Binder side chains on a helical surface of an archaeal-type translation initiation factor 2 beta subunit

The surface covered here is the helix near the start of the target chain, with its row of hydrophobic side chains, together with part of the strand near the chain's end. The target is translation initiation factor 2 subunit beta from unclassified Klosneuvirinae, possibly one domain of it, and the binder is a 73-residue minibinder. Nothing here has been tested at the bench: structures are computed, and each effect is called from how a structure prediction model rates the interface.

Target sequence: MPYDIETLVERFHTLFLVTTGGKKVGKSKAVIKTPDIQIQNRKMQINNFTAVCASIHRDPEHLSTFMASELQKETSISANGTLVIHGTYKKSDIEGKIIKYVLEFVQCKMCKQHDTKIEKENRITYINCNKCFSRNAL

Starting design: SNLSPKERDANIRQLLKEGREILPEAIKENSKRALNIAYTLDWAMKKLEKMPHDPELLREVMELRRRIEAYMN

The two are predicted to dock like this:
């Protein structure tokens, strides 16, 4: 008796995880590192920016470019790993943009967990989930 | 983790059966969701290529992967 495609895919994923022994990259849920946001010289700074990006397995340039687009302001990454945003905003606005980035580019579209990596292959950008082993194109 | 090679091959055979059922349904739907299902199946088959103890089973994994790639392209 055939099931709908969603049920078939779910059964496949379950058996796949059992069969492969769950070769998961981390032993715990990905924890997004809290951004250290400061205002200095009328600019916003995220002093631990590269650490934040590393915690979600993302290239600092990718998040930096997203922030610039969302805020319509110039951004740069300093040698010490600080993101500098040319403008003054509430810390909550900056935090909200980072959350939006996580929802769009980090969260798995299938299982909603955050333990994912981005990978480009043949001009297609994918979110690869380390928990449910699904691959979703952006 | 505590699967014998024979038990693992049996699971791979079941995965192939299920993948063969899923792929035609994804092709019929031909949506963004269907493409993501195909990408996921392809990624799974790539991982399974390194696991069969039975060489004939390896050939079956590679054959299904070719069918998935044909849809993806």
């Amino acid at each position: 008796m055939p099931y709908d495609i969603e049920t078939l895919v779910e059964r496949f994923h379950t058996l796949f995880l059992v069969t492969t022994g769950g070769k998961k990259v981390g032993k715990s849920k990905a924890v997004i590192k809290t951004p250290d946001i400061q205002i200095q010289n009328r600019k916003m700074q995220i002093n631990n920016f590269t650490a934040v990006c590393a915690s979600i397995h993302r290239d600092p340039e990718h998040l930096s470019t997203f922030m610039a687009s969302e805020l319509q302001k110039e951004t740069s990454i300093s040698a010490n790993g600080t993101l500098v945003i040319h403008g003054t905003y509430k810390k909550s606005d900056i935090e909200g943009k980072i959350i939006k980035y996580v929802l769009e580019f980090v969260q798995c579209k299938m299982c909603k967990q955050h333990d994912t990596k981005i990978e480009k292959e043949n001009r297609i950008t994918y979110i690869n989930c380390n928990k449910c082993f699904s691959r979703n194109a952006l | 983790s505590n699967l014998s090679p024979k038990e693992r091959d049996a699971n791979i055979r079941q995965l192939l059966k299920e993948g063969r059922e899923i792929l035609p349904e994804a092709i019929k739907e031909n949506s963004k969701r269907a493409l993501n299902i195909a990408y996921t199946l392809d990624w799974a088959m790539k991982k399974l290529e390194k696991m069969p103890h039975d060489p004939e089973l390896l050939r079956e994994v590679m054959e299904l992967r070719r069918r998935i790639e044909a849809y993806m392209n």

In the starting model, binder helix 1 lays Leu15 and Ile22 against target Phe12 and its neighbors, while Glu18 pairs with target Arg11. On binder helix 2, Arg33 pairs with target Glu6, Ile37 meets target Ile5 and Val9, and Trp43 reaches the strand at target Asn128, Phe133 and Arg135. This design is the first running best.

The first round makes the swap Lys47Tyr. Lys47 sits on binder helix 2 and rests against target Phe16. The swap is predicted to diminish binding severely, and the running best stays as it is. The model finds no placement it trusts, so there are no new contacts to read. Tyrosine is bulkier and less flexible than lysine, which may suit this pose poorly.

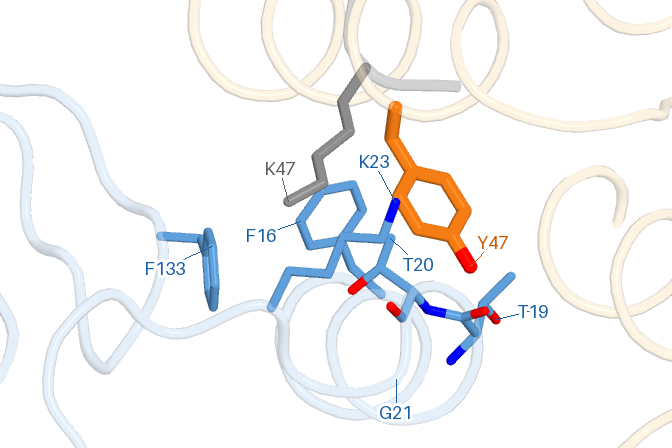
Close-up of Lys47Tyr laid onto the earlier design's pose, near target Phe16, Thr19, Thr20 and Phe133; the old side chain is gray, the new one orange and the target's residues blue. In every panel, a dashed line is a polar contact in that particular model; the text goes by what most predictions agree on, which may be fewer bonds.

Next comes Asn36Val/Leu48Val/Met51Glu, again on the starting design. On helix 2, Asn36 touches target Asn136 and hydrogen-bonds to the backbone of target Ala137, and Leu48 packs against target Phe16; Met51, in the loop that follows, covers target Thr19. The calculation strongly disfavors the set, which is dropped. No reliable pose emerges. Valine cannot replace asparagine's hydrogen bond, which may contribute, but the three swaps cannot be told apart.

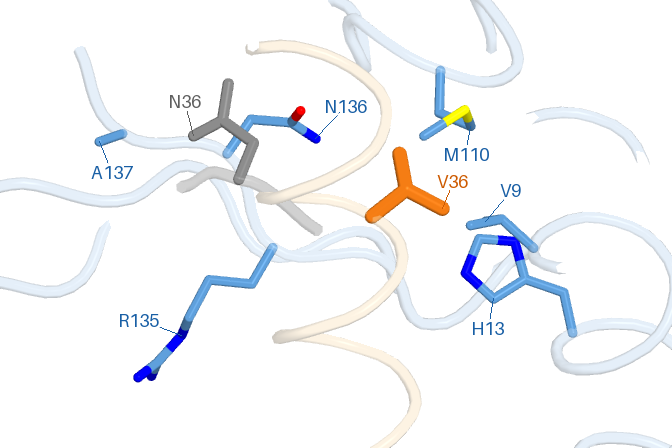
Close-up of Asn36Val laid onto the earlier design's pose, with target Arg135, Asn136 and Ala137 among the residues drawn.

The third round swaps Ala44Arg. Ala44 faces target Phe12 and Phe16 from the middle of helix 2. Predicted affinity increases by a large margin, and Arg44 is carried forward. The new side chain keeps both phenylalanines, adds target His13 and Phe133, and hydrogen-bonds to His13 and to the backbone of target Cys132 and Phe133. The salt bridge from Glu18 to target Arg11 is lost in this model. Arginine's length and polarity probably let it reach partners that alanine cannot.

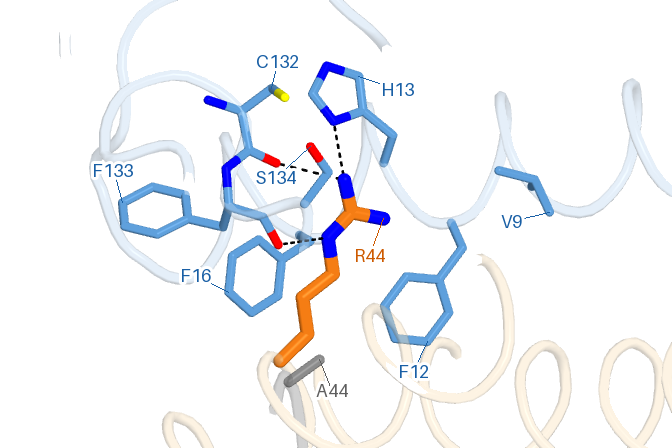
Close-up of Ala44Arg with target Phe12, His13, Phe16, Cys132 and Phe133.

The fourth round, Leu3Tyr/Trp43Glu, builds on Arg44. Leu3, in the loop before helix 1, touches target Thr19; Trp43 lies over target Asn128, Cys129, Phe133, Ser134 and Arg135. The pair is predicted to boost binding, a plain gain, and becomes the running best. Tyr3 now meets target Val18, and Glu43 forms a salt bridge with target Arg135. Two of Arg44's hydrogen bonds disappear, those to His13 and to the backbone of Phe133. Opposite charges at Glu43 and Arg135 plausibly help, though the calculation does not divide the gain between the swaps.

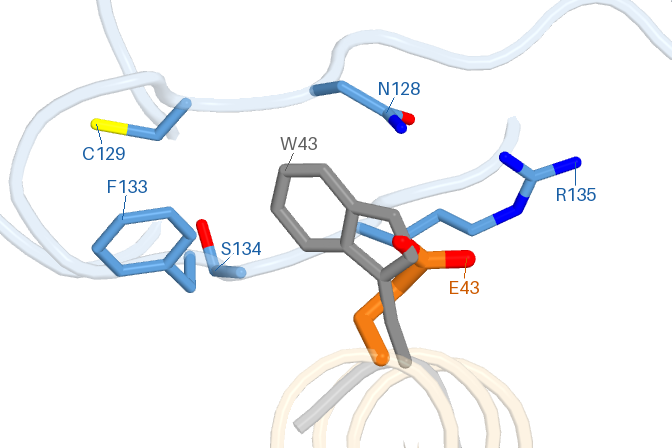
Close-up of Trp43Glu with target Asn128, Cys129, Phe133, Ser134 and Arg135.

Round five tests Glu25Tyr/Lys47Tyr. Glu25, on helix 1, lies against target Met1 and Ile5, and Lys47 now touches target Phe16, Thr20 and Phe133. The result is a large predicted loss, and neither swap is kept. With no dependable pose for the pair, the contacts cannot say which tyrosine does the damage.

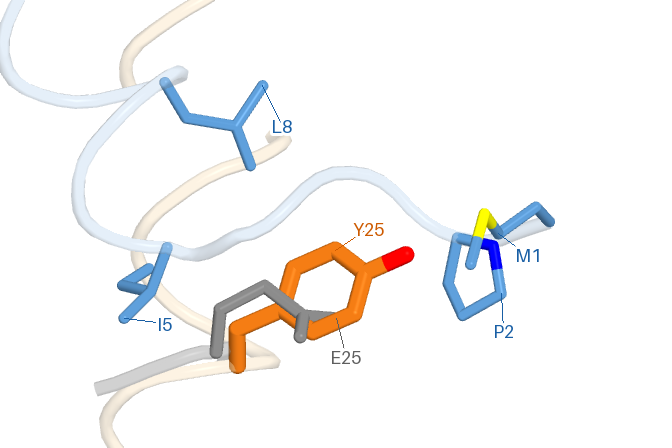
Close-up of Glu25Tyr with target Met1, Pro2, Ile5 and Leu8.

Round six combines Tyr3Arg/Gly19Ser/Met51Ser. Tyr3 packs on target Val18, Gly19 of helix 1 makes only slight contact with target Phe12, and Met51 covers target Thr19 and Thr20. Predicted affinity decreases sharply, so the running best is unchanged. The model commits to no pose. Arginine at position 3 would set a charge beside nonpolar Val18, a possible cost, but the trio hides each swap's share.

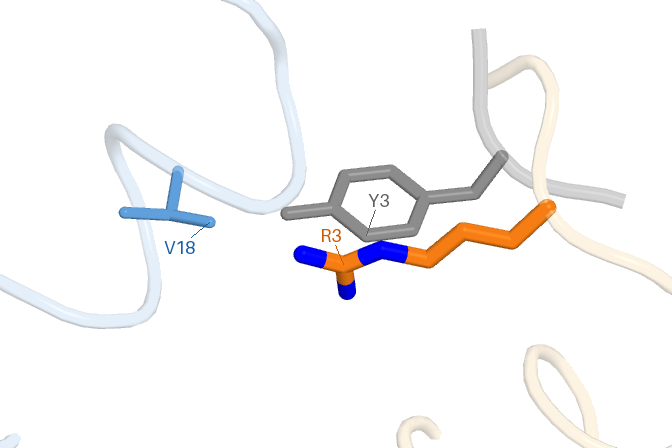
Close-up of Tyr3Arg laid onto the earlier design's pose, with target Val18.

Three neighbors on helix 2 change in round seven: Thr40Asp/Asp42Arg/Glu43Phe. Thr40 touches target Met110 and Ser134 and hydrogen-bonds to the backbone of target Arg135; Asp42 has no lasting contact with the target; Glu43 holds its salt bridge to target Arg135. The calculation disfavors the set heavily, and it is discarded. No pose is trustworthy, and the earlier contacts do not reveal which swap matters.

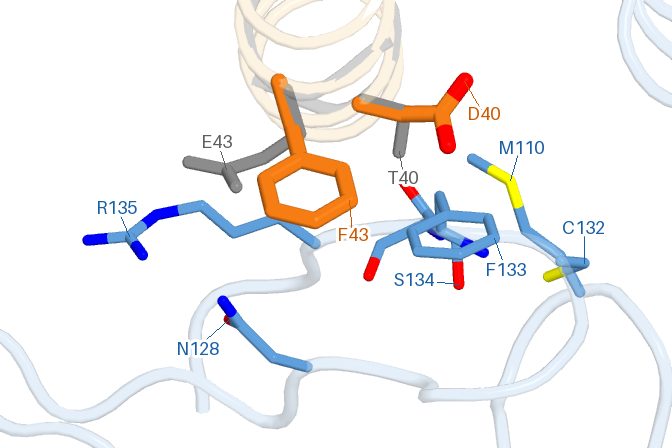
Close-up of Thr40Asp/Glu43Phe laid onto the earlier design's pose, with target Met110, Phe133, Ser134 and Arg135 among the residues drawn.

Round eight takes Glu43Phe alone, replacing the residue that pairs with target Arg135. Predicted binding is essentially unchanged, and Glu43 stays in the running best. Phe43 packs on target Asn128, Phe133 and Arg135, and Arg44 regains a hydrogen bond to target His13, while Thr40 loses Met110. Aromatic packing seems to make up for the missing salt bridge, which therefore looks useful but not essential.

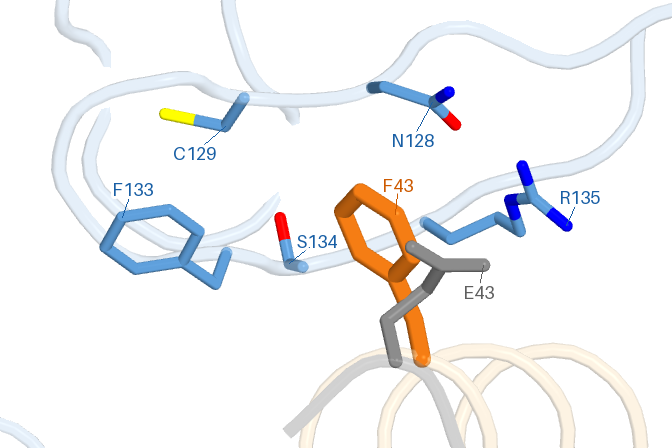
Close-up of Glu43Phe with target Asn128, Cys129, Phe133, Ser134 and Arg135.

Round nine alters the inner face of helix 1 with Gln14Tyr/Leu15Lys/Ile22Val. Gln14 touches target Leu15; binder Leu15 sits among target Phe12, Leu15, Phe16 and Thr19; Ile22 packs on target Leu8, Val9 and Phe12. A steep predicted loss follows, and the set is rejected. The placement is too uncertain to yield contacts. Lysine would bring a charge into a mostly hydrophobic patch, a likely but unisolated cause.

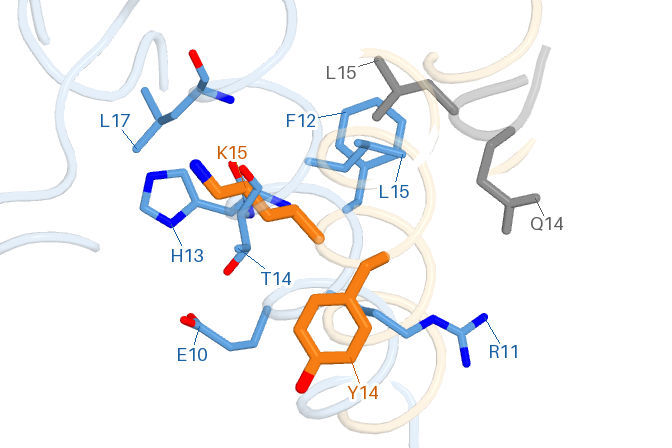
Close-up of Gln14Tyr/Leu15Lys laid onto the earlier design's pose, with target Arg11, Phe12 and Leu15 among the residues drawn.

Round ten is Glu21Phe/Glu25Tyr/Leu48Val. Glu21, on helix 1, forms a salt bridge with target Arg11; Glu25 lies on target Met1 and Ile5; Leu48 packs on target Phe16. The combination is predicted to diminish binding greatly, and nothing is carried forward. This time contacts can be read: Phe21 meets target Leu8, Tyr25 meets target Ile5 and Leu8, and Val48 keeps Phe16. Glu18 loses its hydrogen bond to the backbone of target Phe12. Giving up the Glu21 charge pair may hurt, though the swaps remain entangled.

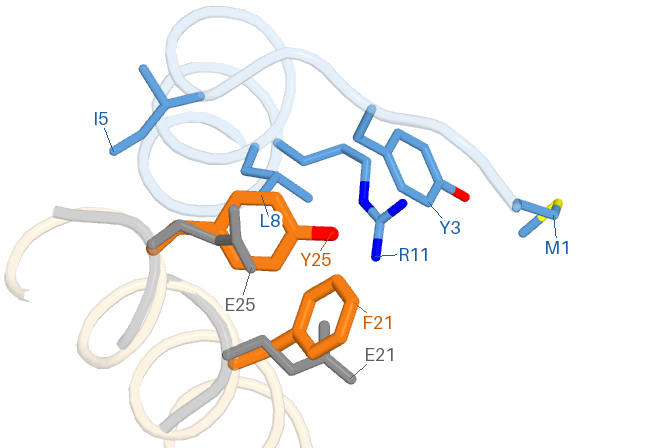
Close-up of Glu21Phe/Glu25Tyr with target Met1, Ile5, Leu8 and Arg11 among the residues drawn.

Round eleven makes Glu25Tyr by itself, at the same spot beside target Met1 and Ile5. Predicted affinity falls far below that of the running best, which still holds. This single swap is enough for a large computed loss. The model gives no firm pose, and the contacts do not explain why an aromatic ring should fare so badly next to nonpolar residues.

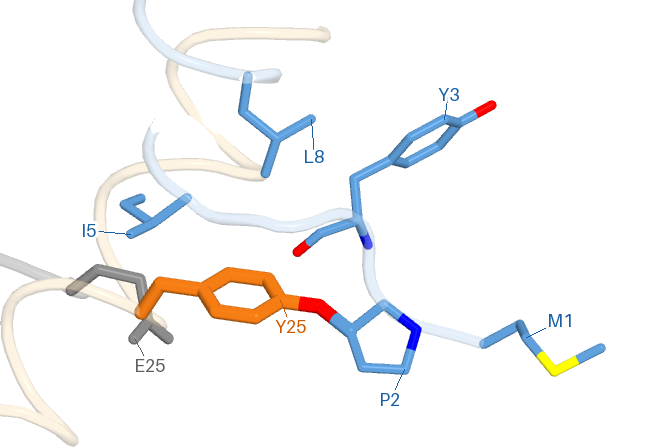
Close-up of Glu25Tyr with target Met1, Pro2, Tyr3, Ile5 and Leu8.

Round twelve is Met51Ile, in the loop after helix 2, where Met51 packs on target Thr19 and Thr20. The calculation disfavors it by a wide margin, and methionine stays. Again no pose can be relied on. Isoleucine is nonpolar too, so lost hydrophobicity is not the answer, and the contacts offer no other.

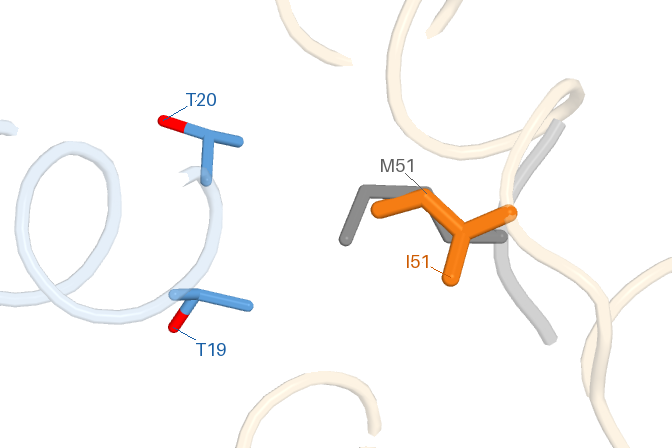
Close-up of Met51Ile laid onto the earlier design's pose, with target Thr19 and Thr20.

Round thirteen swaps Arg8Ile on helix 1, where Arg8 only grazes target Thr19. The outcome is a large predicted loss, and Arg8 remains. With so slight a contact beforehand and no settled pose afterward, the interface does not account for the drop.

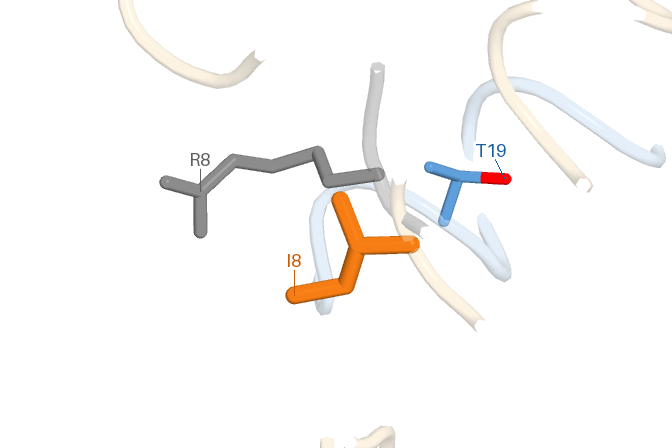
Close-up of Arg8Ile with target Thr19.

Round fourteen joins Thr40Asp/Glu43Phe/Lys47Tyr on helix 2. Thr40 touches target Met110 and Ser134 and hydrogen-bonds to the backbone of Arg135, Glu43 pairs with Arg135, and Lys47 packs on target Phe16, Thr20 and Phe133. Together they are favored by the calculation, a plain gain, and form the new running best. The binder's pose shifts. Asp40 hydrogen-bonds to target His13 and Thr34; Phe43 packs on target Ile32, Thr34, Pro35, Glu95 and Ile99; Tyr47 packs on target Phe16, Ile32, Ile99, Val102, Leu103 and His114, with a hydrogen bond to His114. Asn36 loses its contacts with the strand. The two aromatic rings probably suit this largely nonpolar pocket, but the credit belongs to the set.

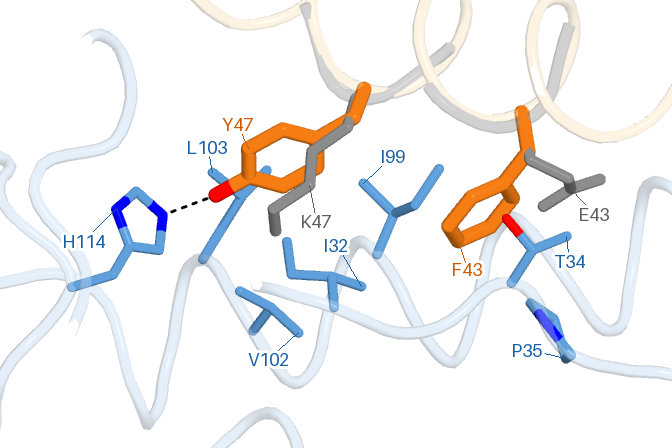
Close-up of Glu43Phe/Lys47Tyr, with the old binder laid onto the new pose, and target Ile32, Pro35, Ile99, Val102, Leu103 and His114 among the residues drawn.

Round fifteen swaps Arg8Ala. In the shifted pose, Arg8 packs on target Lys112. Predicted binding barely moves, and Arg8 is retained. Ala8 has no steady contact; Tyr3 turns to Lys112, giving up target Gln113 and its hydrogen bond to the backbone of Thr19. Arginine and Lys112 are both positively charged, so their contact may be worth little.

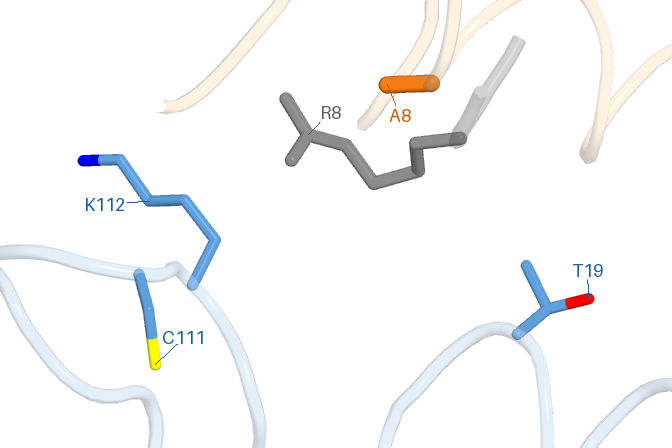
Close-up of Arg8Ala with target Thr19, Cys111 and Lys112.

Round sixteen tries Glu18Asp/Tyr39Trp/Leu41His. Glu18 pairs with target Arg11 and hydrogen-bonds to the backbone of Phe12; Tyr39, on helix 2, packs on target Thr34 and Glu95 and hydrogen-bonds to Glu95 and to the backbone of Pro35; Leu41 packs on target Phe12. The trio brings a severe predicted loss, and the running best stands. Asp18 keeps Arg11 but not the bond to Phe12, Trp39 keeps Glu95 but not the bond to Pro35, and His41 still touches Phe12. The two missing hydrogen bonds may explain part of the drop, with no swap singled out.

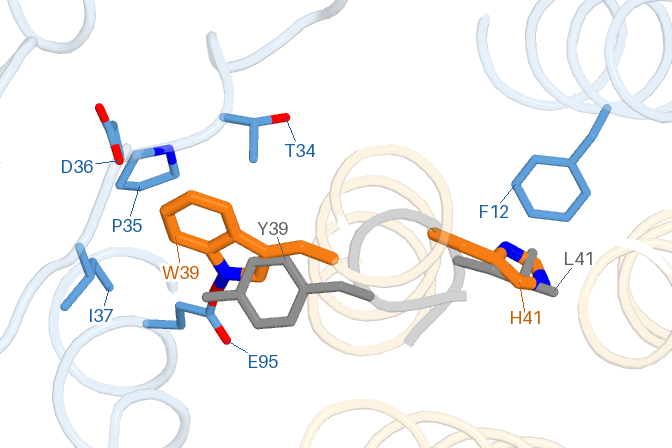
Close-up of Tyr39Trp/Leu41His with target Phe12, Thr34, Pro35, Ile37 and Glu95 among the residues drawn.

The overall best is therefore the design from round fourteen, predicted to be far better than the start, with Tyr3, Asp40, Phe43, Arg44 and Tyr47 as its changes.

Final design: SNYSPKERDANIRQLLKEGREILPEAIKENSKRALNIAYDLDFRMKYLEKMPHDPELLREVMELRRRIEAYMN

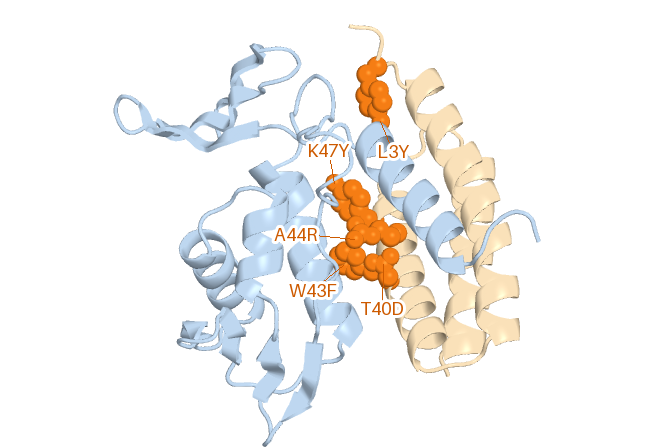
The whole final complex, with the target pale blue, the binder pale orange and the side chains that differ from the start shown as orange spheres.

What this target wants from a binder, as far as the predictions show, is a nonpolar core with charged and polar partners around it. Binder Leu15, Ile22, Ile37, Leu41 and Leu48 serve the hydrophobic helix around target Phe12 and Phe16, and the combined rounds give no encouragement to change them. Position 44 has the clearest single gain: a long, polar arginine is favored over alanine. Positions 43 and 47 favor aromatic rings in the shifted pose, with Asp40 beside them, but only as a group; Lys47Tyr alone fails in the original pose, and Phe43 alone changes nothing. Tyr3 arrives with a gain it shares. Acidic Glu18 suits target Arg11, Arg33 suits target Glu6, and Lys46 pairs with target Glu95 in the final model. The predictions favor avoiding tyrosine at position 25 and isoleucine at positions 8 and 51, each a large loss by itself, though all were tried before the pose shifted. Alanine at position 8 is tolerated afterward, so that arginine appears dispensable there.